# Tuning an antibody against a Ferrovibrio chaperone family protein

The target is a ubiquinol-cytochrome C chaperone family protein from Ferrovibrio, possibly just one domain of it. The site is a helical surface where aromatic and other hydrophobic side chains lie among acids, glutamines and lysines.

Target sequence: MPDSLDGRFDMIVLHTFLVMRRLRNIVGQGGDQLSQDLFDLLFADMDNNLREIGVGDLGVGKRVKKMAQAFYGRVEAYEAGLLATDDAILTDALTRNLYGTTQPALPNQLAMAAYMRFAGTQLAGQTDTKILAGNVVFPAAPA

Starting antibody Fv: VH: QVQLVQSGGGLVKPGGSLRLSCAASGFTSIMIYDSWIRQAPGKGLEWVSDIFRGYDYKEYADFVKGRLTISRDNVKNSMYLHMNSLRVEDTAVYYCARRLGNTAVWGQGTLVTVSA VL: EIVMTQSPGTLSLSPGETATLSCRASQMVDSNYLAWYQQRRGQAPRLLIYGASTRATDTPDRFRGSGSGTDFILTISRLEPEDFAVYYCQYYDVDPNTFGQGTKLEIK

In silico complex, binder last:
Amino acid sequence: MPDSLDGRFDMIVLHTFLVMRRLRNIVGQGGDQLSQDLFDLLFADMDNNLREIGVGDLGVGKRVKKMAQAFYGRVEAYEAGLLATDDAILTDALTRNLYGTTQPALPNQLAMAAYMRFAGTQLAGQTDTKILAGNVVFPAAPA
Amino acid sequence: QVQLVQSGGGLVKPGGSLRLSCAASGFTSIMIYDSWIRQAPGKGLEWVSDIFRGYDYKEYADFVKGRLTISRDNVKNSMYLHMNSLRVEDTAVYYCARRLGNTAVWGQGTLVTVSA
Amino acid sequence: EIVMTQSPGTLSLSPGETATLSCRASQMVDSNYLAWYQQRRGQAPRLLIYGASTRATDTPDRFRGSGSGTDFILTISRLEPEDFAVYYCQYYDVDPNTFGQGTKLEIK
Repeated sequence: MPDSLDGRFDMIVLHTFLVMRRLRNIVGQGGDQLSQDLFDLLFADMDNNLREIGVGDLGVGKRVKKMAQAFYGRVEAYEAGLLATDDAILTDALTRNLYGTTQPALPNQLAMAAYMRFAGTQLAGQTDTKILAGNVVFPAAPA
Repeated sequence: QVQLVQSGGGLVKPGGSLRLSCAASGFTSIMIYDSWIRQAPGKGLEWVSDIFRGYDYKEYADFVKGRLTISRDNVKNSMYLHMNSLRVEDTAVYYCARRLGNTAVWGQGTLVTVSA
Repeated sequence: EIVMTQSPGTLSLSPGETATLSCRASQMVDSNYLAWYQQRRGQAPRLLIYGASTRATDTPDRFRGSGSGTDFILTISRLEPEDFAVYYCQYYDVDPNTFGQGTKLEIK
């Protein structure tokens, strides 16, 4: 697991994806609205992070647009990985979107893939009411 | 399935004004931003403007700056292009489009004709 | 500013043939933001390919996107009558919305 500012942000995106994936299963419009709210909050947080590292006001809007589009590249890669029956697609998505260029050992990739699948199962077992209230419980992430 | 339905086009004289409307319906993936794209008769596609949902940010092409204004009404799930000081070269079919995750949905197009 | 240049301007082929359409960027671009659109006569554009090579929902598998850097290709195998249309590439990164000028695919 990378332990850097970019690595911490990538973990936030990964967990946001898992919550949004869970929300798609909630009947009615409550899940869709909460997913939109969560997306909007994530980009407000990104805006604050960009300002803290000194990105000028003139560039913030363009950077947020780029990050919003990149977010969905990550979401699609993780979803394709979770739908596959083996872990090859998911570990490739993790290498590109969580580990960056570090070339992690296969056991680390597999451990995170197993975490994502387990977390998905754990989220599926929590009630719609709990999820919609924001009382989401994640299992412990691998060390 | 998301659909975008457009209205508000027509014939106007140079210097005139129009408001184009684009109403969205259907449940969908997370909406990122809405756009206006135009196409002059016999010509290619030309970006006009973007408006973002989660971040209050609008962008405009240089050729329309100050004359065209994009807006959105989240309650009506609609967006608008307010067109002022129209010129003959603004004659085109105007499309609205919505970026939904990694995909995009387009409206059917609205003809705006600016003619003396 | 990034300029997208498509070639050829017009491509005349018969149903069943394979079309190869080119899109070149004036400088290196991130292929994650390269899209291809189809526009049939009298219709709005329709997204075919995003991320240079990923087919959009309902895009038939005979449409294949490839390329990176400055050179991108749309390949359409086993052309059907409905494939004869105009095709646009688009680069949709932070610099907004650069469309190529289009390639018209017409029946020979």

Nothing here comes from an assay; every structure and every effect on binding is a model's prediction. Residues are numbered sequentially along each chain, not by an antibody scheme, and the binder's are labelled VH or VL. Each design is built on the best one so far, the incumbent.

## Design 1: VH I30F

Introduce VH I30F and what you get is a predicted decline in binding. In CDR-H1, VH Ile30 nestles against the target's Met20, Ser35, Gln36, Phe39 and Tyr72. With phenylalanine, the antibody can no longer be placed reliably. A rigid ring may suit this crowded spot less well than a compact aliphatic group, and isoleucine stays.

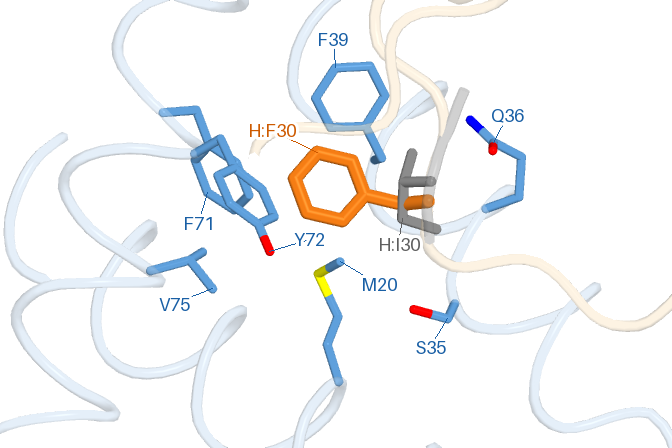
VH I30F, with the old side chain in gray, the new one in orange, and target residues including Met20, Phe39 and Tyr72 in blue. In every panel, a dashed line is a polar contact in that particular model; the text counts only contacts that most of the models share.

## Design 2: VH G101T

The model classes VH G101T as affinity-reducing. VH Gly101, in CDR-H3, only grazes the target's Tyr72, and the threonine variant has no dependable binding mode. The loop may need glycine's small size or backbone freedom, so the incumbent stands.

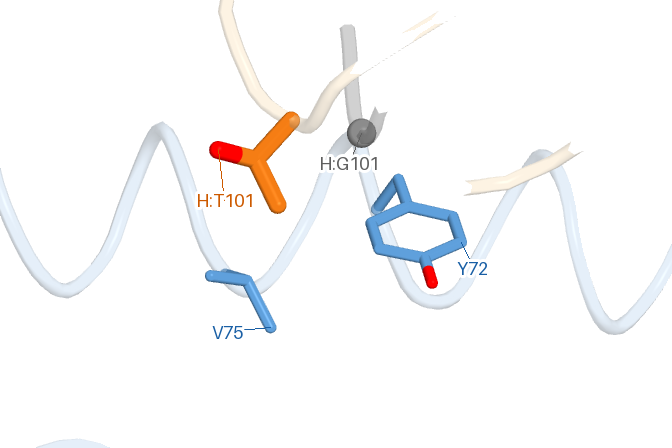
VH G101T beside target Tyr72 and Val75.

## Design 3: VH Y57K

For predicted binding to the target, VH Y57K is harmful. VH Tyr57 in CDR-H2 rests against the target's Gly61, whereas lysine leaves the complex uncertain. A flat ring can cover the backbone that glycine exposes; lysine probably does this poorly and brings positive charge near the target's Lys62. Tyrosine is retained.

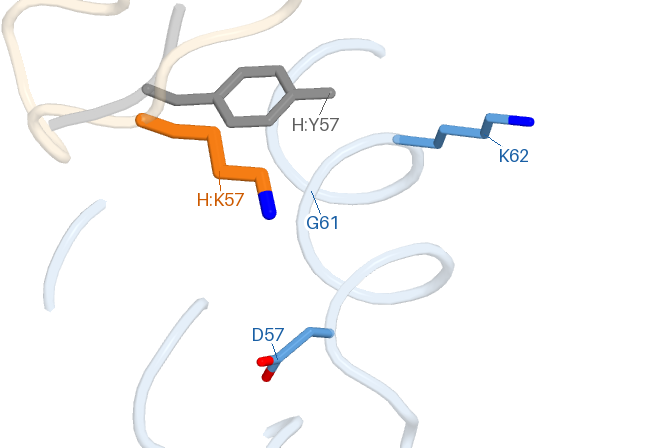
VH Y57K with target Asp57, Gly61 and Lys62.

## Design 4: VH Y55D

VH Y55D weakens modelled binding and is dropped. VH Tyr55, also in CDR-H2, hydrogen bonds to the target's Asp47 and lies against it, Gly61 and Val64. No convincing arrangement emerges for aspartate, which plausibly gives up that packing while setting one acid against another.

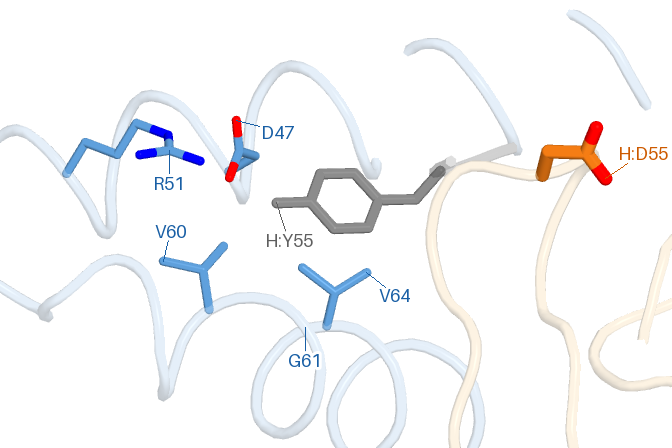
VH Y55D, laid onto the incumbent's pose, near target Asp47, Gly61 and Val64.

## Design 5: VH I32L

Provided VH I32L is present, the binder's hold on the target is expected to tighten. Isoleucine at this CDR-H1 position touches the target's Phe39 and Tyr72. Leucine keeps Phe39 and trades Tyr72 for Ala68 and Gln69. The two side chains are isomers, so the gain probably comes from shape, with the branch one carbon farther from the backbone. This design becomes the incumbent.

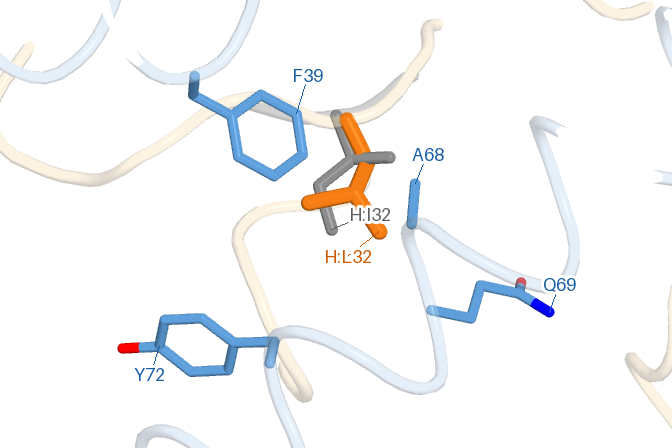
VH I32L among target Phe39, Ala68, Gln69 and Tyr72.

## Design 6: VH R53H

Introduce VH R53H and computed binding declines. VH Arg53 in CDR-H2 leans on the target's Gln36 and Asp40, forming a salt bridge with the latter. Histidine gives no trustworthy complex. Shorter and mostly uncharged, it is unlikely to reproduce that bridge, and arginine stays.

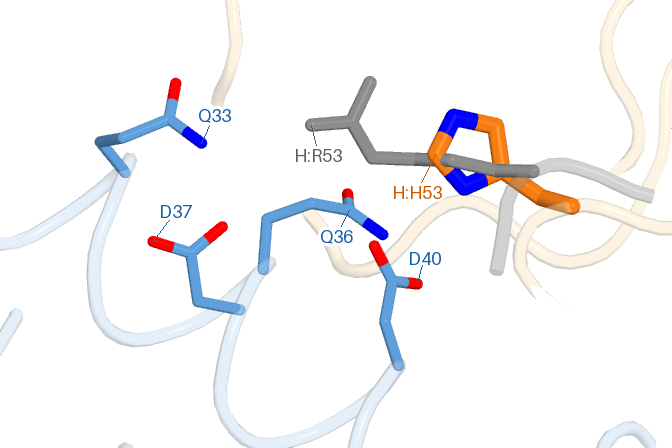
VH R53H, laid onto the incumbent's pose, near target Gln36 and Asp40.

## Design 7: VH I30F

On the incumbent carrying VH Leu32, VH I30F is predicted to be affinity-reducing. VH Ile30 now contacts the target's Met20, Ser35, Gln36 and Phe39, and phenylalanine again leaves the antibody's placement in doubt. The nearby leucine does not appear to make the ring more welcome, so the substitution is discarded.

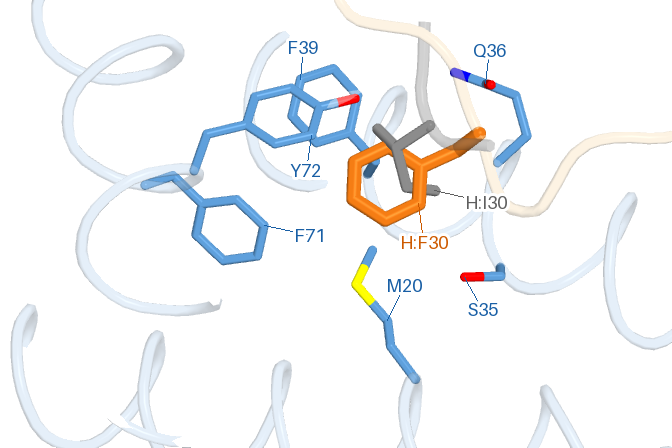
VH I30F with target Met20, Ser35, Gln36 and Phe39.

## Design 8: VH G54Y

For modelled binding, VH G54Y is essentially inconsequential. VH Gly54 in CDR-H2 hardly reaches the target's Asp40 and Ala44, while tyrosine packs against Phe39, Asp40 and Phe43 and hydrogen bonds to Asp40. VH Phe27 also picks up the target's Asp32, and VH Phe52 its Val64 and Ala68.

In exchange, VH Arg53 loses its packing against target Asp40, and VH Tyr55 loses a hydrogen bond to the backbone of target Gly61. The gains and losses may simply cancel. The incumbent keeps glycine.

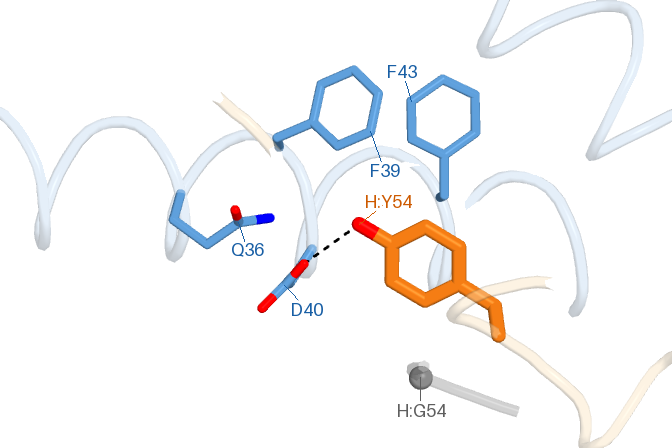
VH G54Y, with the old binder laid onto the new pose, near target Phe39, Asp40 and Phe43.

## Design 9: VH G101F

VH G101F weakens predicted binding and is set aside. Where glycine just brushes the target's Tyr72, a ring might in principle stack, but no reliable complex results. Two quite different side chains have now fared worse here, which suggests limited room or a CDR-H3 conformation that prefers glycine.

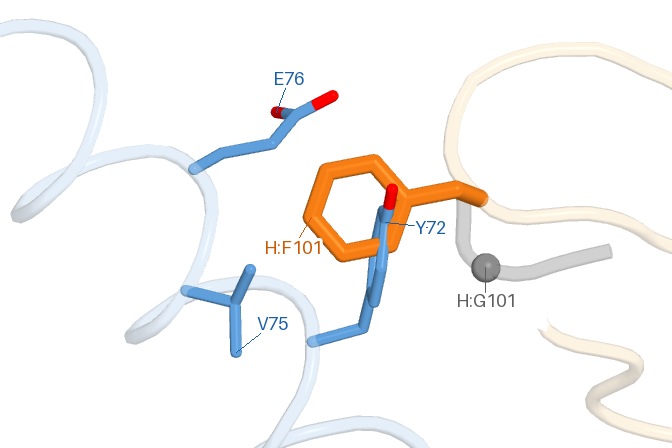
VH G101F, laid onto the incumbent's pose, beside target Tyr72, Val75 and Glu76.

## Design 10: VH R53Y

With VH R53Y present, the binder's hold is expected to loosen. Arginine's contacts with the target's Gln36 and Asp40 give way to an uncertain binding mode. Tyrosine offers bulk and a hydroxyl but no positive charge, so this result, like histidine's, points to the salt bridge. The incumbent is unchanged.

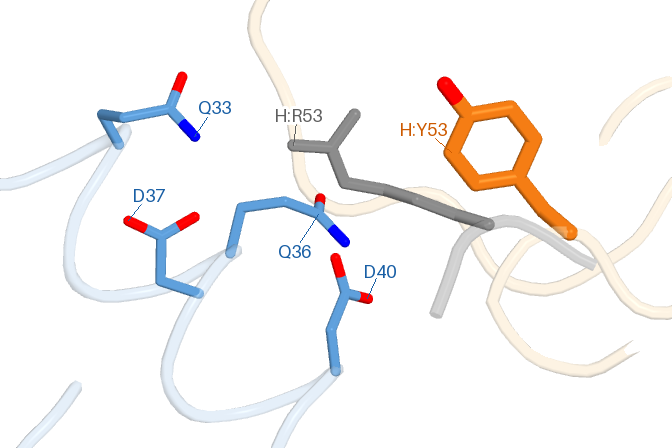
VH R53Y with target Gln33, Gln36, Asp37 and Asp40.

## Design 11: VH M31T/Y55T

Introduce VH M31T/Y55T and what you get is a predicted improvement in binding. In CDR-H1, VH Thr31 preserves methionine's backbone hydrogen bond to the target's Gln36. In CDR-H2, VH Thr55 sits against the target's Asp47, giving up tyrosine's contact with Val64 and its hydrogen bond to the Gly61 backbone. Meanwhile, VH Phe52 gains packing against the target's Phe39, Val64 and Ala68.

A small, neutral residue at VH 55 may let the loop settle without the repulsion suspected for aspartate. Neither substitution is tested alone, however, so neither can take the credit. Both pass into the new incumbent.

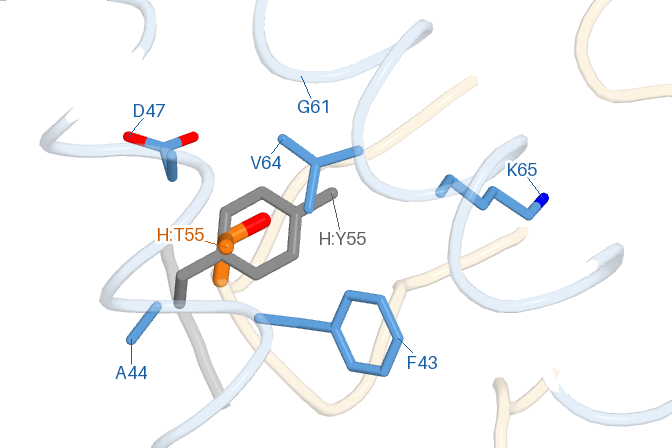
VH Y55T near target Asp47, Gly61 and Val64.

## Design 12: VH G54A

The model classes VH G54A as affinity-enhancing. Glycine only skims the target's Phe39, Asp40 and Ala44, whereas alanine packs against Asp40. Farther away, VH Asn102 gains contact with target Tyr72, and VL Tyr92 gains packing and a backbone hydrogen bond with target Gln69. VH Phe52 and VH Arg53 both lose touch with target Phe39.

A methyl group may fill a small gap more comfortably than tyrosine does, although the two are tried on different incumbents. Alanine is carried forward.

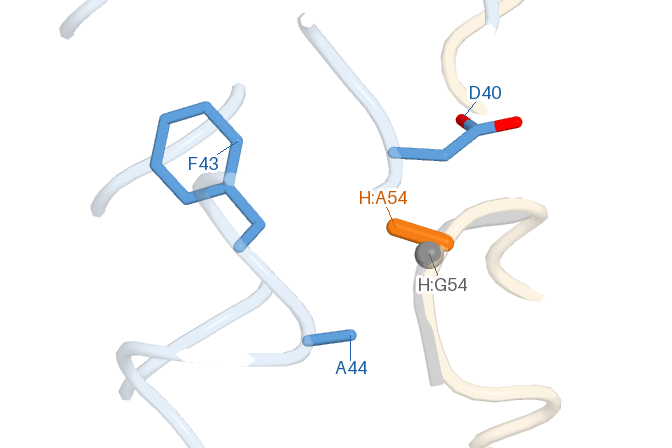
VH G54A with target Asp40, Phe43 and Ala44.

## Design 13: VH T31L

For predicted binding, VH T31L is severely harmful. VH Thr31 makes a backbone hydrogen bond to the target's Gln36, and the leucine variant cannot be positioned with any certainty. The contacts do not explain so large a drop. Methionine is accommodated here, so leucine's shape is a likelier cause than its size. Threonine stays.

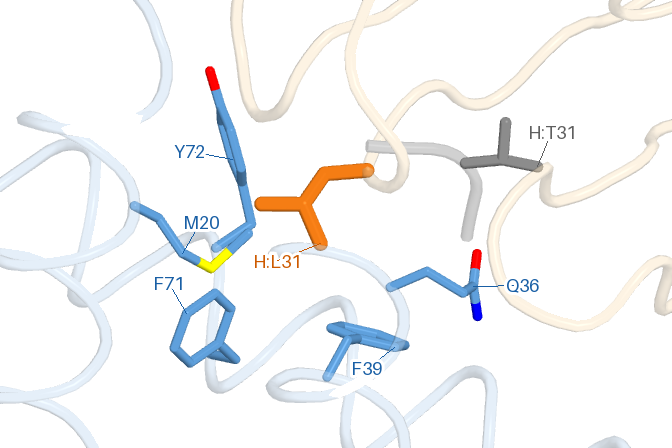
VH T31L near target Met20, Gln36, Phe39 and Tyr72.

## Design 14: VH I30F/L100Y

VH I30F/L100Y weakens computed binding. VH Phe30 keeps isoleucine's contacts with the target's Met20, Gln36 and Phe39, loses Ser35, and adds packing and a backbone hydrogen bond with Tyr72. In CDR-H3, VH Leu100 has no consistent target contact, and tyrosine there scarcely reaches target Tyr72.

Elsewhere, the target's Gln69 loses its hydrogen bonds with VH Tyr33 and VL Tyr92, along with the latter's packing. A ring can therefore fit at VH 30, but perhaps only by shifting the antibody. The pair is not kept.

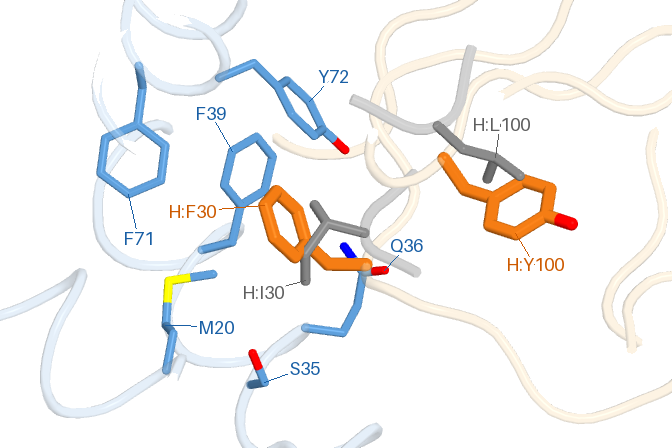
VH I30F/L100Y with target Met20, Gln36, Phe39 and Tyr72.

## The best design: VH M31T/I32L/G54A/Y55T

Design 12 is the overall best, with a confidently modelled interface and far better predicted binding than the start.

Its sequence: VH: QVQLVQSGGGLVKPGGSLRLSCAASGFTSITLYDSWIRQAPGKGLEWVSDIFRATDYKEYADFVKGRLTISRDNVKNSMYLHMNSLRVEDTAVYYCARRLGNTAVWGQGTLVTVSA VL: EIVMTQSPGTLSLSPGETATLSCRASQMVDSNYLAWYQQRRGQAPRLLIYGASTRATDTPDRFRGSGSGTDFILTISRLEPEDFAVYYCQYYDVDPNTFGQGTKLEIK

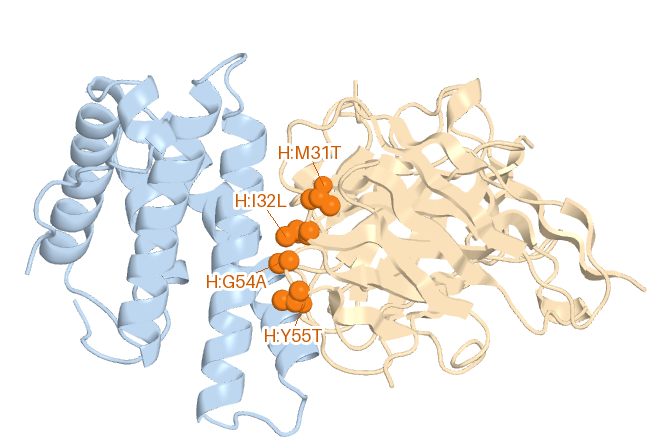
The whole complex, with the target in pale blue, the binder in pale orange, and the VH M31T/I32L/G54A/Y55T side chains as orange spheres.

## What this target wants

The predictions favor aliphatic side chains around the target's Phe39, with isoleucine at VH 30 and leucine at VH 32. They also favor arginine at VH 53 to pair with target Asp40, a small alanine at VH 54, and tyrosine at VH 57 over target Gly61. Threonines at VH 31 and 55 are supported as a pair.

Other positions carry the modelled interface but are never varied. Acids meet the target's lysines: VH Asp50 and VH Glu59 pair with Lys65, VL Asp93 with Lys66, and VL Asp95 with Lys62. VH Phe52 and VL Val94 add packing. VH Tyr33 and VL Tyr92 hydrogen bond to target Gln69, and VH Asn102 and VL Tyr50 to target Glu76.

On VH, the predictions argue against phenylalanine at 30, leucine at 31, losing the charge at 53, aspartate at 55, lysine at 57, and threonine or phenylalanine in place of Gly101. Overall, they favor refining side-chain shape while preserving the charge pairs, and give little reward for added aromatic bulk.